The target is a TfoX N-terminal domain-containing protein. Its binding site spans several strands and their neighboring loops, where exposed methionines and aromatic rings lie among charged side chains.

Target sequence: MPYDRALADRIRALLDDQPDLTEKAMFGGLAFLVGGAMAVAAGSQGDVMVRVDPAESDGLVADGGAHRMVMRGREMDGWLRVPAAHLDDAALERWVRRGVARASSLRST

The starting design is a helical minibinder of 90 residues: MDRELTPEQARELEEREFEPFAVMFAGLSERELDRALRMFRRARRERDLRELIRFMRRRMEERGASEDQRRNLRRAREDVLEMYREIANR

Here is the predicted structure of the unmutated complex.
């Protein structure tokens, strides 16, 4: 299965009143865009990829529950991955709101 | 060595490592993203992927990309080309 549909439904419900929301299925994931800027994406293993301010990454990783996106052994900036084990309803909401806030700030510039 | 991928190989490339590719594309506007996805889905040769990466680099440079963003694109280029070669040689 590409992305986790139950997870996508949870994210969609959290964003049901978000203006300018669009979704794009991309190569096994489902990205949620606010005003055309990508905010969060549902992964295939029940995980969430969240757009963050790169300056906040060290602190968020140190708090636990997220790690940097890694592509073939290389870290990617400005994105964190949150494993399914860390995504109760409250945690998912906090991560989704953070991603939306980052995406909204990028749109306004 | 610039072997054209079969349709099956192209689908395998598209489905492999998607989540990191989604991050790589996040710096594009929605219209640029649509174009980049079409370019990726049409790609059958290594030169097609190099054209896609050149397009993405140009968009980032026009927006005043930071060194971190440039580094991310360079790493993604290496990974995409390596994945192409792995699939093409099987």

The binder's first helix lies across target M26, F27, M49, M71 and W79. Its second helix meets target K24, M26 and F27, and its fourth follows the target loop from M71 to D77. All structures and binding changes described here come from computation, and none was observed experimentally. Each variant makes substitutions in the parent, the best binder up to that point, and is compared with it.

The first variant, S66P, changes a binder loop serine that has no steady contact with the target. It is predicted to stabilize the complex greatly and becomes the parent. The proline only grazes target L106, while binder A22 gains packing against target M26 and F27. Proline restricts the backbone, so it may help by setting the loop that leads into the fourth helix.

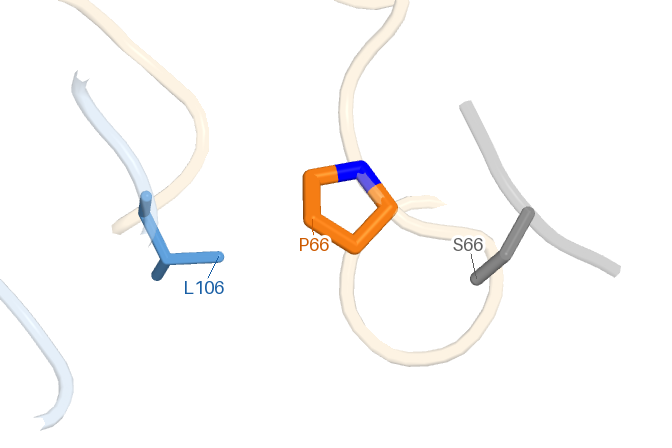
S66P near target L106, with the old binder laid onto the new pose, the old side chain gray, the new one orange and the target's residues blue. These views use one predicted model apiece and draw its polar contacts as dashes; only those that persist from model to model count as bonds in the text.

D79I replaces a fourth-helix aspartate that rests against target R72 and forms a salt bridge with R74. The substitution is predicted to be harmless but no improvement, so the parent stays. Isoleucine packs against target M71, R72 and R74, and this nonpolar contact may offset the lost charge pair.

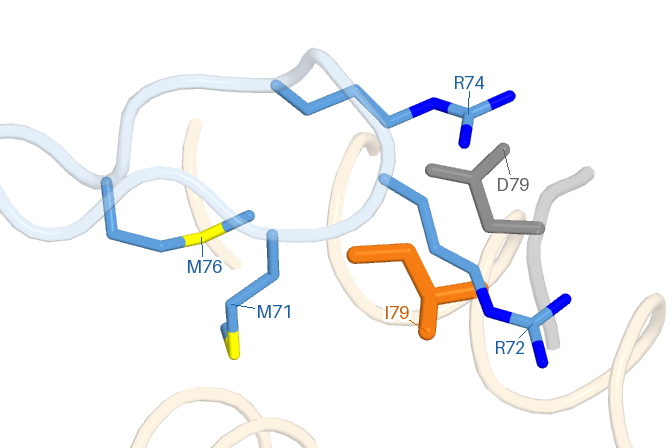
D79I with target M71, R72, R74 and M76.

In the first helix, E14I alters a glutamate that just brushes target F27. Predicted stability is essentially unchanged, and the glutamate is kept. Isoleucine hardly reaches the ring either, so it probably buries little extra surface.

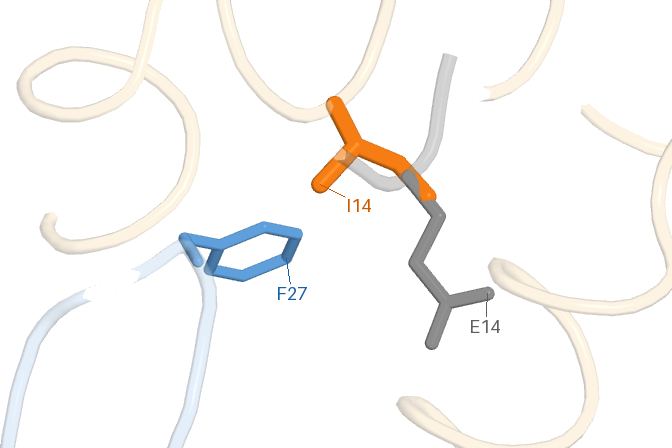
E14I beside target F27.

F25N removes a first-helix ring that lies against target F27. This is predicted to be very harmful. Asparagine finds no steady partner, and neighboring contacts shift, with binder F21 leaving target M71. The lost aromatic packing seems to go uncompensated in this variant.

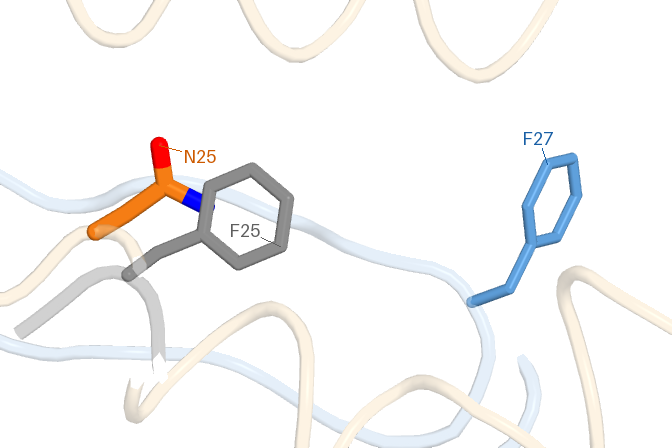
F25N beside target F27.

M83T shortens a fourth-helix methionine in marginal contact with target R72. The substitution is predicted to be helpful and joins S66P in the parent. Threonine makes a hydrogen bond to that arginine, which likely explains the gain, since a hydroxyl suits its polar tip better than methionine does.

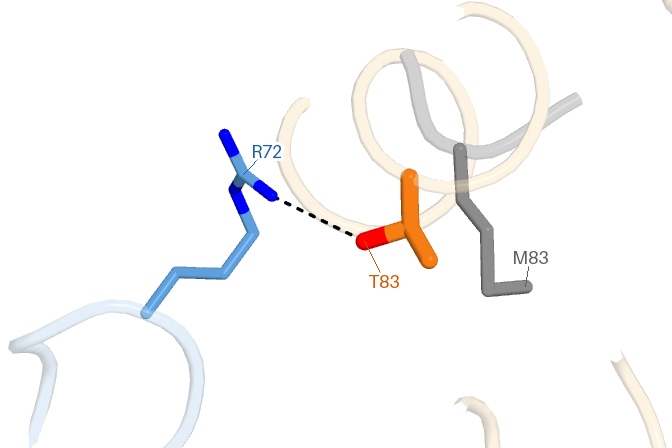
M83T beside target R72.

Q69A trims a fourth-helix glutamine that hydrogen-bonds to target W79. It is predicted to destabilize the complex severely. Alanine makes no steady contact, and binder D79 also loses its salt bridge to target R74. The cost may reflect this wider rearrangement as well as the missing hydrogen bond.

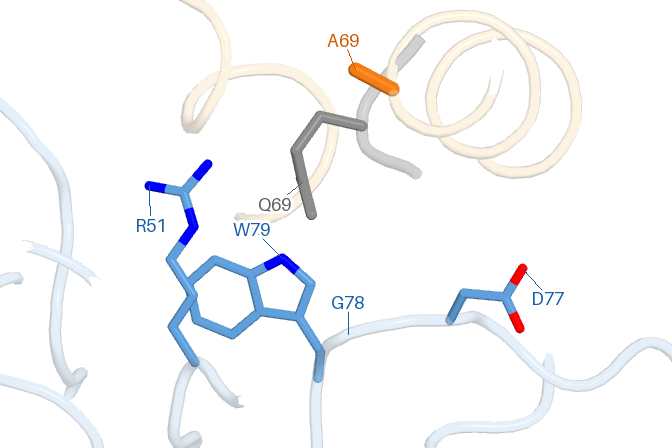
Q69A with target R51, D77 and W79.

E30R reverses a charge in the second helix, where the glutamate pairs with target K24, hydrogen-bonds to T22 and touches target L33. The predicted harm is large. Arginine keeps none of those interactions and places a positive charge near the lysine, making repulsion a likely contributor.

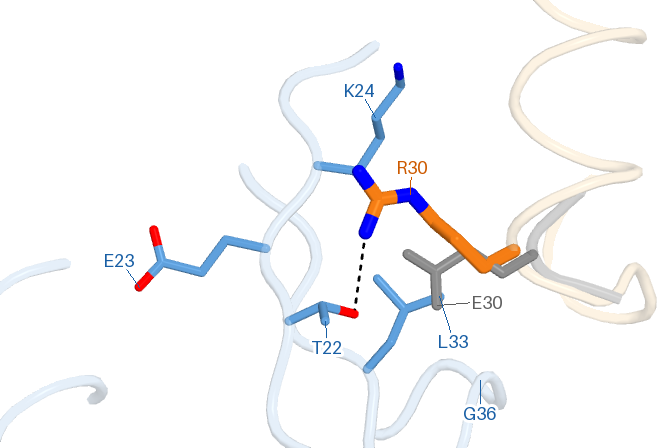
E30R with target T22, K24 and L33.

The next variant combines E19R and E30L. Binder E19, in the first helix, pairs with target R81 but sits near the like-charged D47, while binder E30 engages target T22 and K24. Together the substitutions are predicted to be harmful. The arginine contacts target F27 and bonds to its backbone, and the leucine touches only T22. Losing both salt bridges plausibly outweighs these contacts, though the two effects cannot be separated.

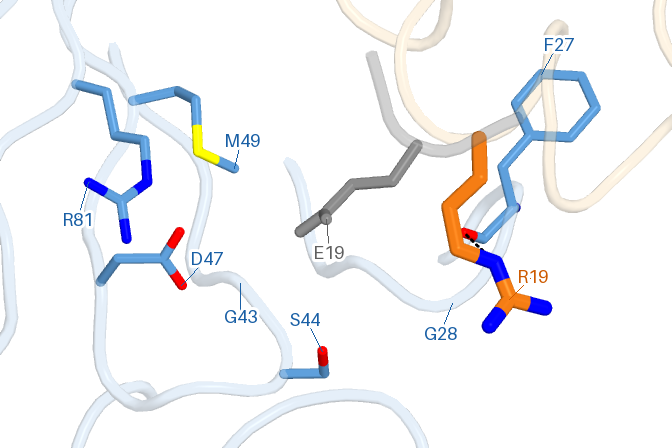
E19R with target F27, D47 and R81.

E14M comes with D68E, changing a glutamate now resting on target F27 and a fourth-helix aspartate against target P54 and D77. The pair is predicted to be strongly destabilizing. Both new residues keep those partners, and binder E68 even adds a salt bridge to target R102. Their own contacts do not explain the result, although packing on target M26 and F27 is reshuffled elsewhere.

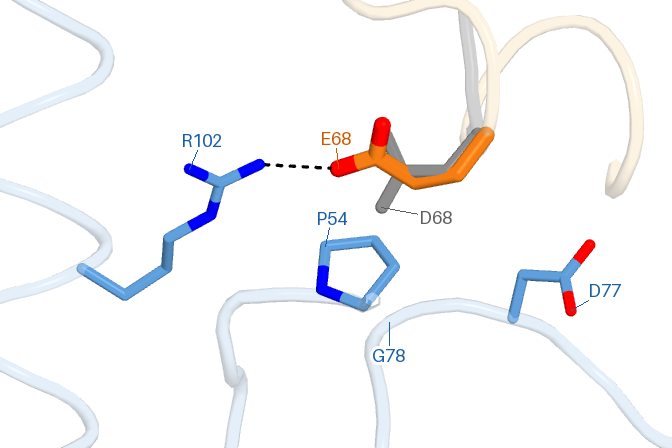
D68E with target P54, D77 and R102.

E15N and D68N neutralize two binder acids, the first lightly touching target M1, F27 and G28, the second lying against P54 and D77. A large loss of stability is predicted. Binder N15 has no steady contact, while N68 keeps target P54 and bonds to the backbone of D77. Removing negative charge near an arginine-rich site may be costly, but neither substitution is tested alone.

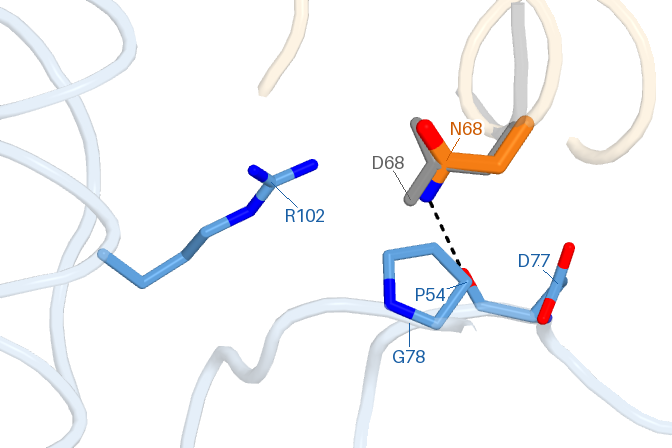
D68N with target P54, D77 and R102.

L37M lengthens a second-helix leucine that sits on target M26. This is predicted to be very harmful. Methionine spreads over target K24, M26 and F27, while binder E30 loses its packing and salt bridge with K24. The longer side chain may be displacing that lysine, so touching more residues need not help.

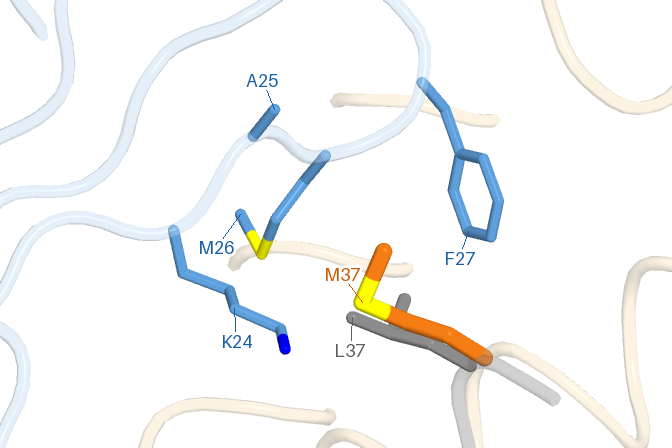
L37M with target K24, M26 and F27.

R75Y replaces a fourth-helix arginine that pairs with target D77 and meets R74 through packing and a backbone hydrogen bond. The variant is predicted to destabilize the complex substantially. Tyrosine lies against target R74 and M76, but a neutral ring cannot supply the salt bridge, which probably accounts for part of the loss.

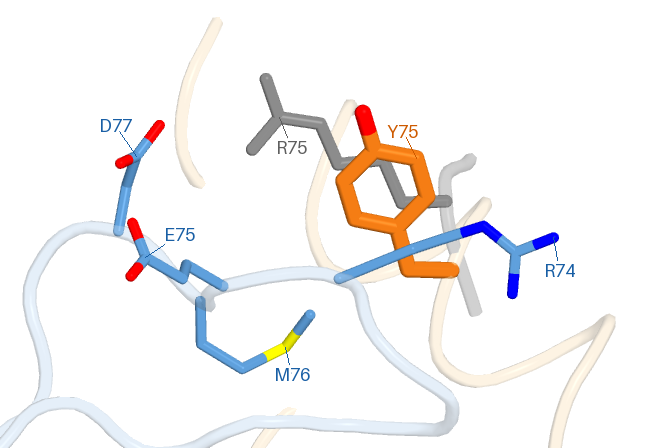
R75Y with target R74, M76 and D77.

D79S and T83M together alter the aspartate paired with target R74 and the threonine bonded to target R72. The combination is predicted to be harmful. Serine hydrogen-bonds to target R74 and the backbone of M71, while methionine merely packs against R72. Undoing M83T probably contributes, leaving the serine's share uncertain.

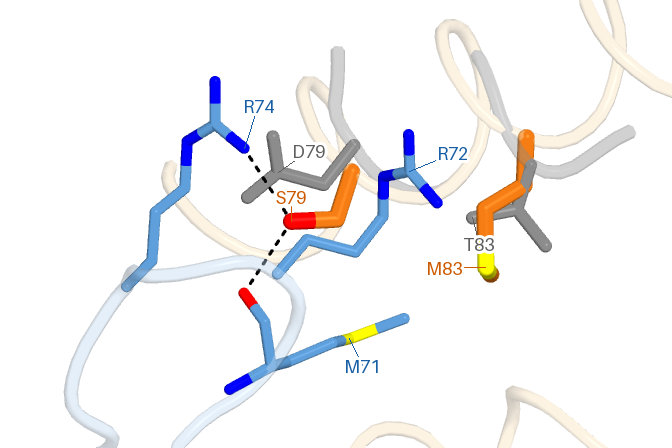
D79S and T83M with target M71, R72 and R74.

Q69L puts a nonpolar side chain of similar size in place of the glutamine bonded to target W79. It is predicted to be highly destabilizing. The modelled pose is too uncertain for contacts to be read, so leucine's inability to make that bond is only a possible cause.

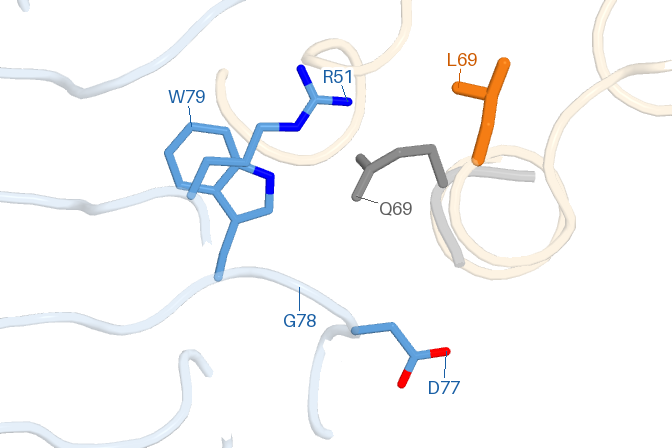
Q69L with target R51, D77 and W79.

F21E exchanges a first-helix ring resting on target M71 for an acid. The predicted effect is severe harm. Glutamate still reaches M71, but binder V23 loses target M76. A carboxylate is probably a poor fit among methionines, which offer it no compensation for shedding water.

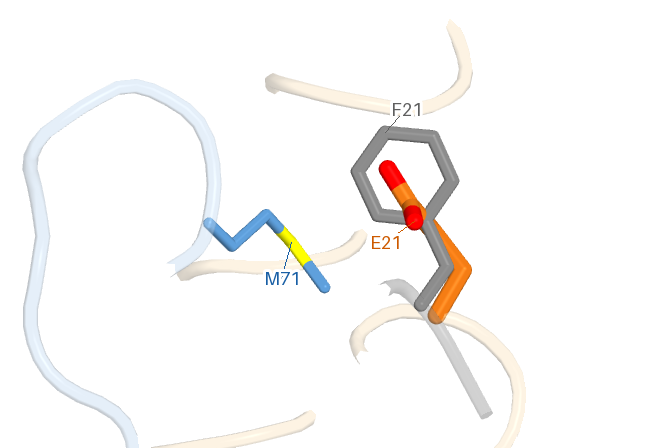
F21E beside target M71.

F18G is paired with D68E, removing a first-helix ring from target F27 and extending the acid beside target P54 and D77. This variant is predicted to destabilize the complex greatly. Glycine scarcely contacts F27, while binder E68 again pairs with target R102. Lost packing and glycine's weak helix preference are plausible causes, but D68E appears in both this and an earlier unfavorable pair and may share responsibility.

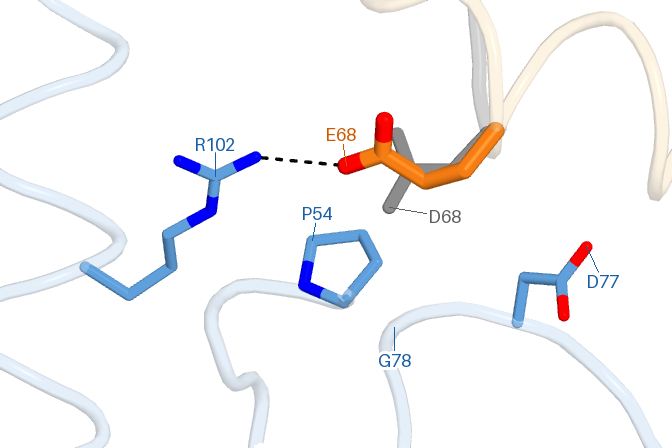
D68E with target P54, D77, G78 and R102.

E30Y returns to the binder glutamate that engages target T22, K24 and L33. The substitution is predicted to be very harmful. Tyrosine packs against T22 and K24 without the hydrogen bond or salt bridge. Taken with the arginine and leucine variants, this suggests that the position depends on its carboxylate.

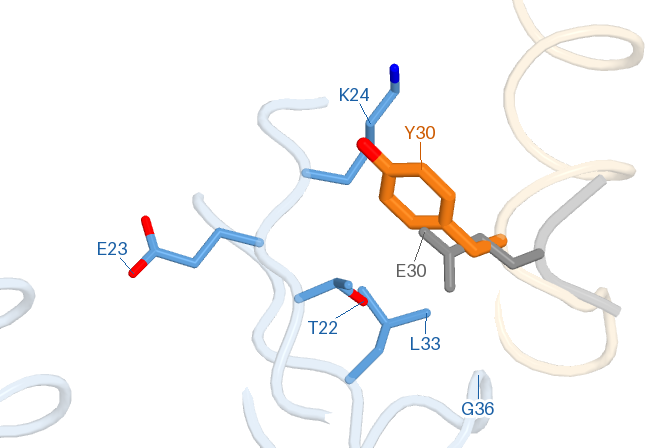
E30Y with target T22, K24 and L33.

F25S and Q69A together remove the binder ring lying on target M26 and F27 and the glutamine bonded to target W79. The pair is predicted to stabilize the complex and becomes the parent. Serine only skims target M26 and M38, and alanine just reaches R51, so their own contacts do not explain the gain. Elsewhere, binder F18 moves from target F27 onto M26 and G28, and binder F21 now covers M26 and F27. A small residue at position 25 may let the first helix settle differently. Since Q69A alone is predicted to be very harmful in the same parent, F25S appears to make the difference here, though its effect without Q69A is unknown.

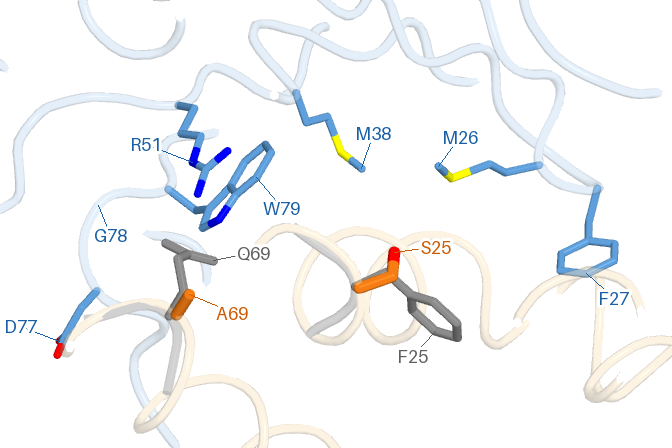
F25S and Q69A with target M26, F27, M38, R51 and W79.

The best design overall carries F25S, S66P, Q69A and M83T, and is predicted to form a far more stable complex than the starting design, with a confidently modelled interface.

Final sequence: MDRELTPEQARELEEREFEPFAVMSAGLSERELDRALRMFRRARRERDLRELIRFMRRRMEERGAPEDARRNLRRAREDVLETYREIANR

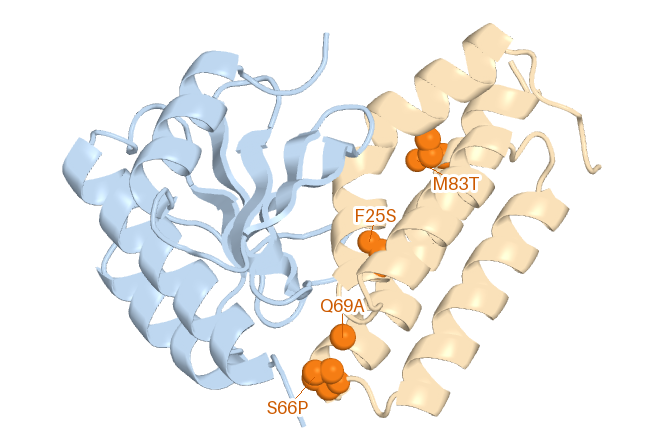
The whole final complex, with the target pale blue, the binder pale orange and side chains that differ from the start shown as orange spheres.

For this target, the predictions favor a nonpolar center bordered by matched charges. Binder F18, F21, L37 and F40 cover the patch around target M26 and F27, while binder P20 and V23 lie on target M71. Around them, the favored residues are glutamate at binder position 30 for target K24 and T22, arginine at 75 for target D77, and threonine at 83 for target R72. Binder E19 and D68 pair with target R81 and R102, and fourth-helix acids face target R72 and R74. Proline is favored at binder position 66, and positions 14 and 79 tolerate isoleucine without benefit.

The predictions argue against replacing binder E30, or placing an acid at 21, methionine at 37 or tyrosine at 75. Binder positions 25 and 69 are best judged together: serine with alanine is favored, whereas each single substitution tried at either position is predicted to be very harmful.